The site on this target, an NAD-dependent DNA ligase or one domain of it, posed a mixed chemical problem. Aromatic rings lay among acidic side chains and a loop with exposed backbone, so a binder had to cover nonpolar surface while supplying partners for nearby polar groups.

Target sequence: MDIKELINRRRRQIVLHSYLYYQLNTNIISDHTYDAWCKELAELQQKHPEESGAVEYLCKEFKDFDGSTGFHLGDADHSSHDKAMRLLRYHEKRRGS

Starting minibinder, 87 residues: SIEAEEARVEALLSGENRELFRRLVEIARSDPRKRGIYKAIVDVVRRAIERGETDIRAKLASFFRKAGVNLSEFPPESRELLRALLQ

Structures and binding changes alike were computed, reflecting a model's assessment of each interface and no measurement. The starting design served as the first lead and met the target through helices 3 and 4. Below, mutated residues belong to the binder and the residues they touch to the target.

## Mutant 1: D43Y+K59H

D43, in helix 3, had hydrogen-bonded to Y21 and Y22, while K59, in helix 4, had formed a salt bridge with D66. The double mutant ranked far worse. Y43 packed and hydrogen-bonded against Y21 but not Y22, and H59 found no steady partner. Histidine is shorter than lysine and mostly neutral, which probably explained the missing salt bridge.

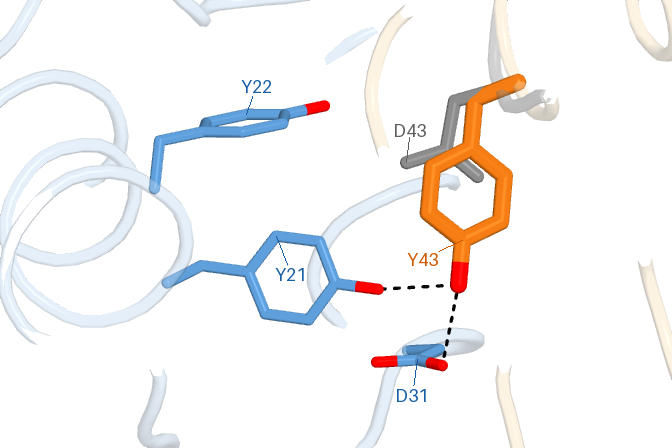
D43Y beside target Y21, Y22 and D31, with the old side chain in gray, the new one in orange and target residues in blue. Each close-up shows one of several predicted models, with close polar atoms joined by dashes; the text follows the consensus of the predictions, so the two can differ.

## Mutant 2: D43Y

Here only the aspartate linking Y21 and Y22 was replaced. The calculation disfavored this too, though less than the double mutant, suggesting that K59H had carried its own cost. Y43 again engaged only Y21. Binder R47 shifted its backbone hydrogen bond from target S68 to D66, and binder R51 lost its bonds to that loop, as though the large ring had displaced the helix.

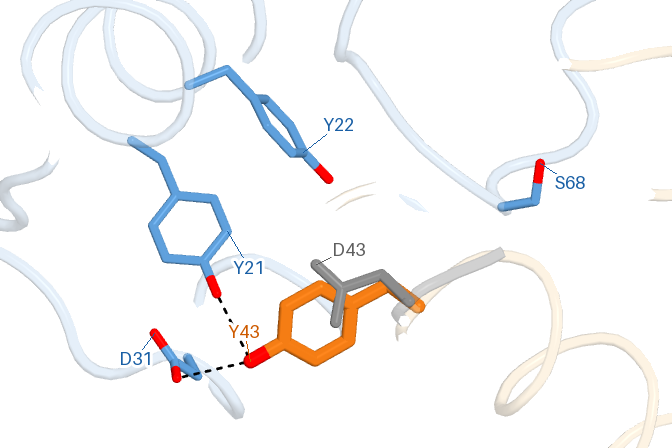
D43Y with target Y21, Y22, D31 and S68.

## Mutant 3: F63D

F63, in helix 4, had rested against T69 and F71. Its replacement was predicted to bind more weakly. D63 gave up that packing and placed a negative charge near D66, and either effect could have hurt.

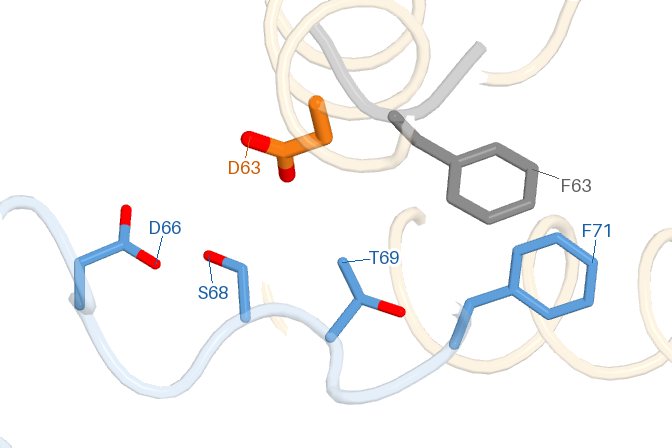
F63D among target D66, S68, T69 and F71.

## Mutant 4: K39L+R46D

In helix 3, K39 had lain against Y21 and Y22 and hydrogen-bonded to the Y21 backbone, while R46 had paired with D35. The mutant was strongly disfavored, and no reliable binding arrangement emerged. Leucine cannot donate a side-chain hydrogen bond and aspartate would likely repel D35, but the two effects could not be separated.

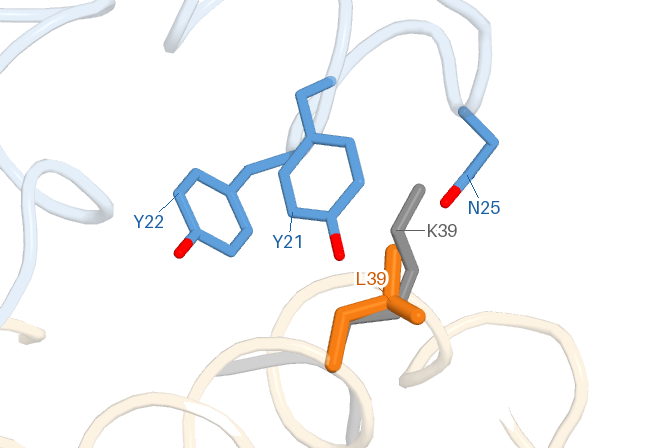
K39L, overlaid on the earlier design's pose, with target Y21, Y22 and N25.

## Mutant 5: R35N+D43S

R35, in helix 3, had touched N25, and D43 had bonded to both Y21 and Y22. The pair ranked worse. N35 hydrogen-bonded to N25, while S43 bonded to the S68 backbone and left the tyrosines. Binder R47 and R51 each gave up a hydrogen bond to the target loop, so the new contacts may not have covered the losses.

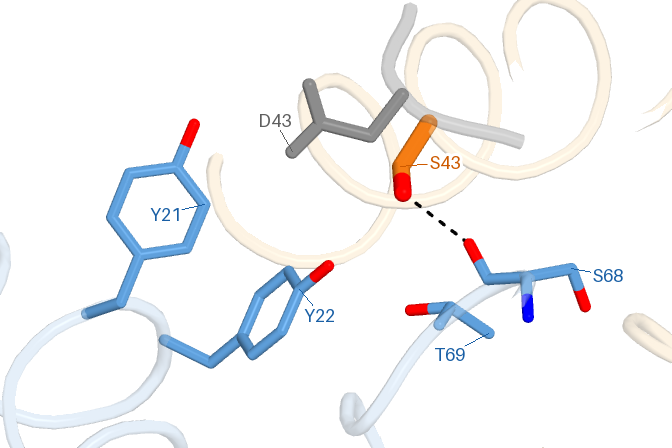
D43S with target Y21, Y22, S68 and T69.

## Mutant 6: D43F

Phenylalanine took the place of the aspartate bonded to Y21 and Y22. This was expected to reduce affinity sharply, and the model could not place the binder with confidence. Having tyrosine's bulk without its hydroxyl, F43 presumably crowded the site while offering no hydrogen bond.

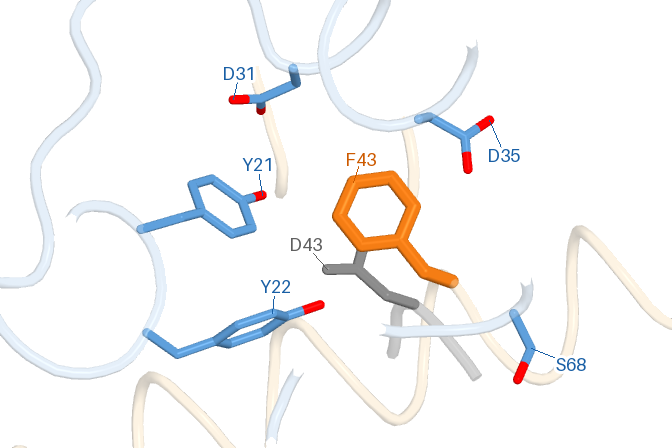
D43F near target Y21, Y22, D31, D35 and S68.

## Mutant 7: E5Q+K59R

E5, in helix 1, had made no steady contact, and K59 had paired with D66. The calculation favored this mutant, which became the current lead. R59 kept the salt bridge and also packed against and hydrogen-bonded to S68, plausibly because its broad guanidinium group could serve both neighbors. Q5 still had no partner, although removing a negative charge near an acidic site may have helped.

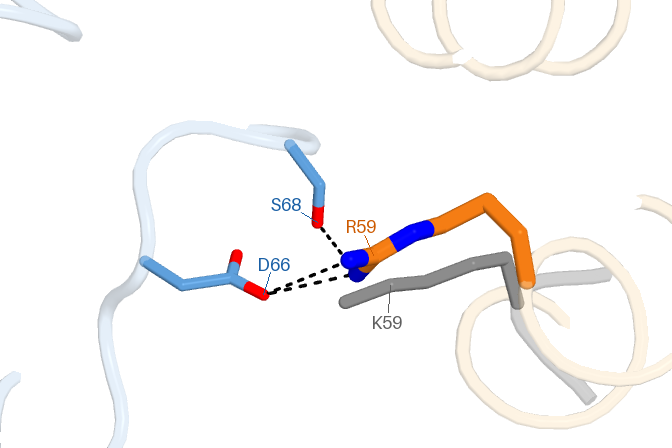
K59R with target D66 and S68.

## Mutant 8: K39F+K66R

In the current lead, K39 had engaged Y21, Y22 and N25, while K66, in helix 4, had leaned on H72. The mutant ranked far worse and had no dependable pose. Losing the hydrogen bonds of K39 was a plausible cause, though K66R could have contributed.

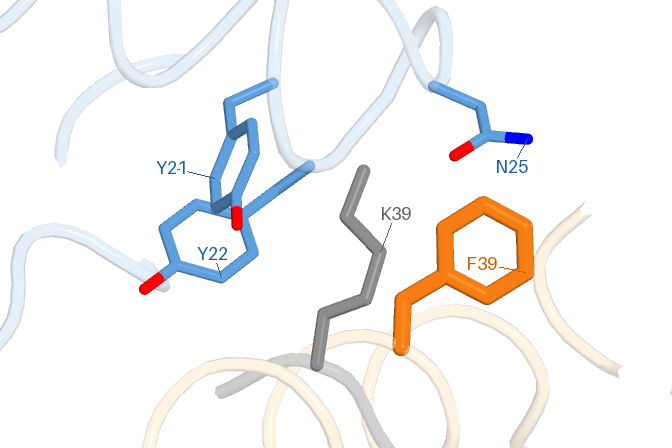
K39F beside target Y21, Y22 and N25.

## Mutant 9: D43L

Leucine replaced the aspartate that bonded to the two tyrosines. The binder was predicted to bind much more weakly. L43 only packed against Y21, and binder R47, R51 and R59 each lost a hydrogen bond to the target loop. Nonpolar contact alone appeared to be a poor substitute here.

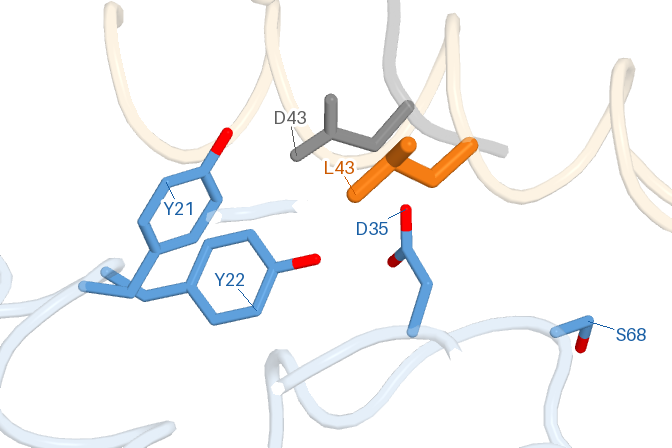
D43L with target Y21, Y22, D35 and S68.

## Mutant 10: R51G

R51, in helix 3, had hydrogen-bonded to the backbone of D66 and G67. The mutation was heavily disfavored. G51 made no lasting contact, and binder R59 came away from target S68. R51 had probably held the loop in place for its neighbors, and glycine may also have weakened the helix.

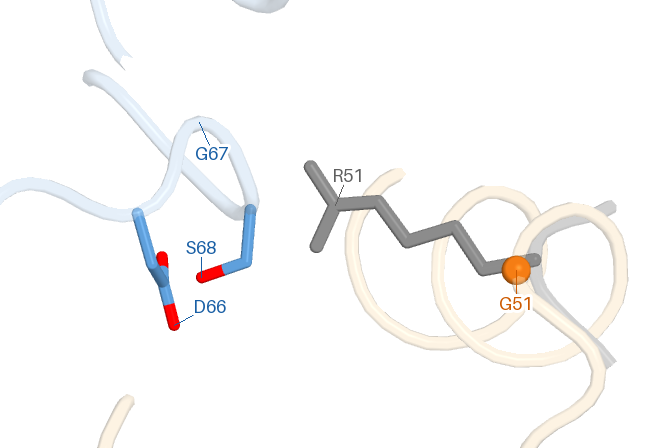
R51G with target D66, G67 and S68.

## Mutant 11: F63L+K66E

F63 had covered T69 and F71, and K66 had touched H72. Together the mutations were expected to reduce affinity. L63 reached only F71, E66 stayed against H72, and binder R59 lost its hydrogen bond to target S68. Either the smaller side chain or the added negative charge could have been responsible.

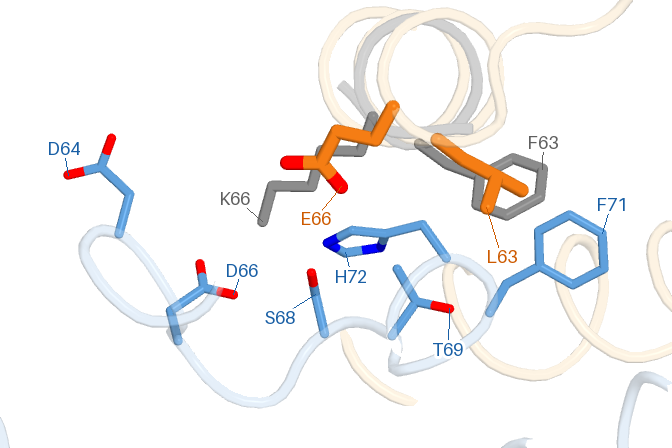
F63L and K66E with target D64, D66, S68, T69, F71 and H72.

## Mutant 12: D43H

Histidine was substituted for the aspartate bonded to Y21 and Y22. It ranked better and was carried forward in the current lead. H43 both hydrogen-bonded to Y21 and packed against it, and binder Q5 gained a hydrogen bond to target D31. Tyrosine had made the same kinds of contact with Y21, but the smaller imidazole apparently did so without disturbing the binder's hold on the loop.

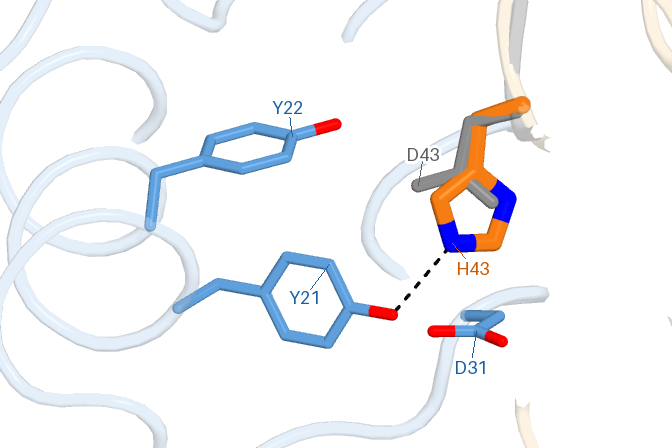
D43H beside target Y21, Y22 and D31.

## Mutant 13: S1N+I37L

S1, at the amino terminus, had no steady partner, while I37, in helix 3, had packed against F71. The mutant was predicted to bind more tightly, and both mutations joined the current lead. N1 stayed free, L37 kept the F71 contact, and binder V44 and R51 now packed against target S68. Leucine may have seated the helix better, but neither mutation was tested alone.

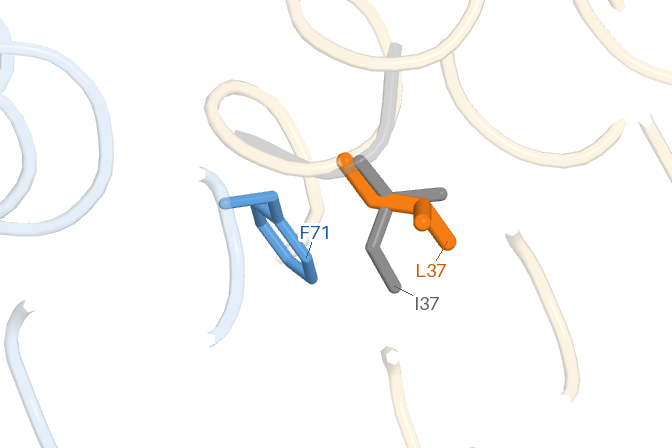
I37L next to target F71.

## Mutant 14: R46H

R46 had formed a salt bridge with D35. Histidine there ranked far worse. H46 held no steady contact, probably lacking both the reach and the charge, and the bond from binder Q5 to target D31 also disappeared.

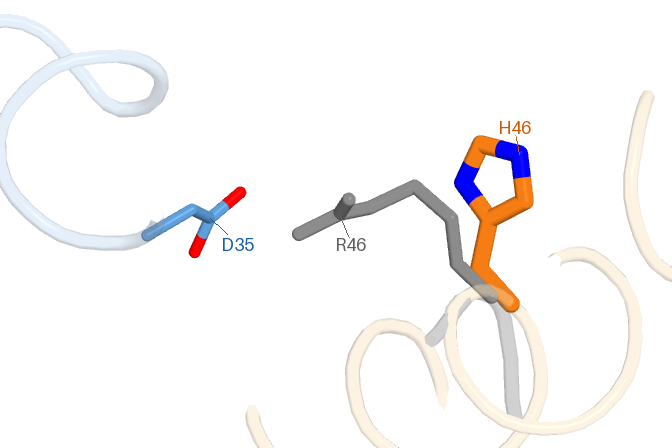
R46H with target D35.

## Mutant 15: H43M+F63Y

H43 had bonded to and packed against Y21, and F63 had covered T69 and F71. The calculation strongly disfavored the pair and left the pose uncertain. Methionine likely forfeited the hydrogen bond, as leucine had, but the added hydroxyl at position 63 could not be judged separately.

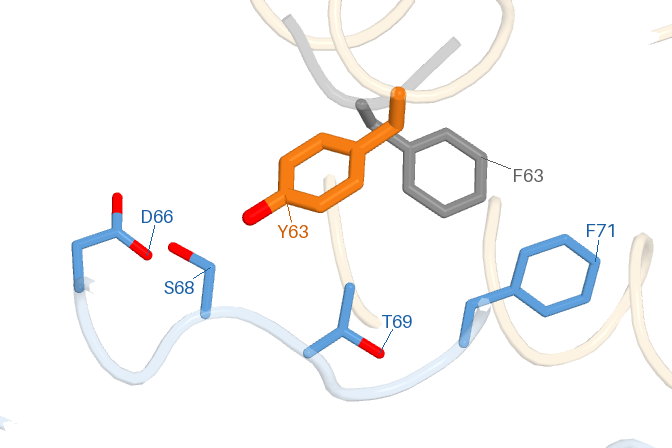
F63Y among target D66, S68, T69 and F71.

## Mutant 16: K39H+K66H

K39 had contacted Y21, Y22 and N25, and K66 had contacted H72. A large drop in affinity was predicted, with no trustworthy complex to inspect. The histidines may have lacked the reach or charge of one or both lysines.

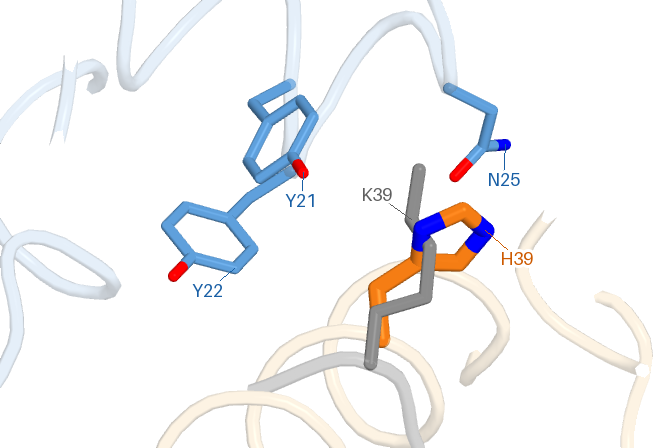
K39H with target Y21, Y22 and N25.

## Mutant 17: I2M+A40W

I2, in helix 1, had only grazed Y21, whereas A40, in helix 3, had nestled against Y22 and F71. This mutant ranked far worse, and its placement was unresolved. Tryptophan was probably too large for the alanine's space, although I2M was not ruled out.

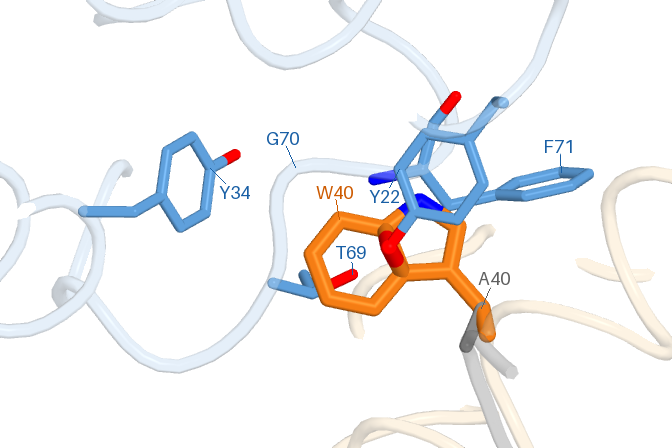
A40W surrounded by target Y22, Y34, T69, G70 and F71.

## Mutant 18: L37A+R59K

L37 had packed against F71, and R59 had engaged D66 and S68. The mutant was expected to bind far more weakly. A37 scarcely reached F71, and K59 kept only the salt bridge. Binder V44 and R51 also stopped packing against target S68, so shortening both side chains seemed to have loosened the wider interface.

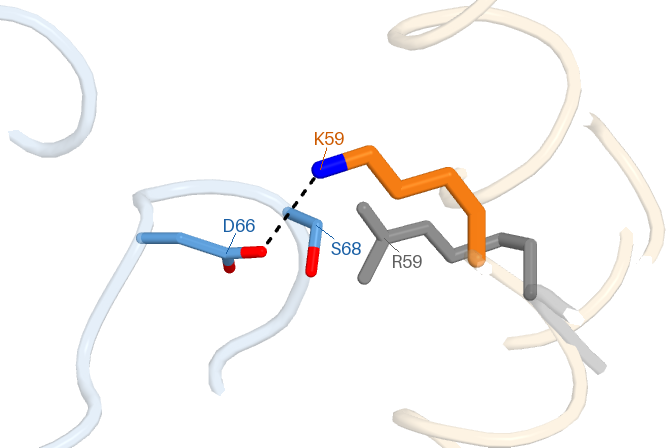
R59K with target D66 and S68.

## The final design

Mutant 13 was the best overall, carrying S1N+E5Q+I37L+D43H+K59R. It ranked far better than the starting design, and its interface was predicted with confidence.

Final sequence: NIEAQEARVEALLSGENRELFRRLVEIARSDPRKRGLYKAIVHVVRRAIERGETDIRARLASFFRKAGVNLSEFPPESRELLRALLQ

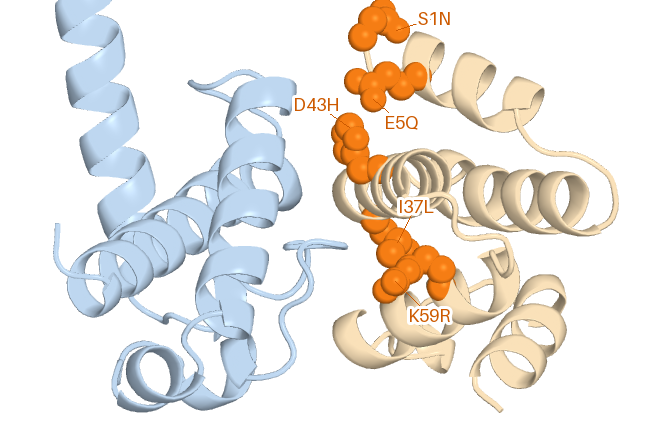
The final complex, with the target in pale blue, the binder in pale orange and side chains that differ from the start as orange spheres.

## What the predictions favored

The predictions favored long, positively charged binder side chains facing the target's acids and loop backbone: R46 and R47 at D35, R51 at D66 and G67, and R59 across D66 and S68. At target Y21, they favored a compact polar ring in H43, with binder K39 alongside, although K39 was only ever changed together with another residue. Around target F71, they favored nonpolar packing from binder L37 and F63, with a small residue apparently needed at position 40.

The changes to avoid, by these calculations, were tyrosine or purely nonpolar side chains at binder position 43, an acid at position 63, and short replacements for the arginines at positions 46 and 51.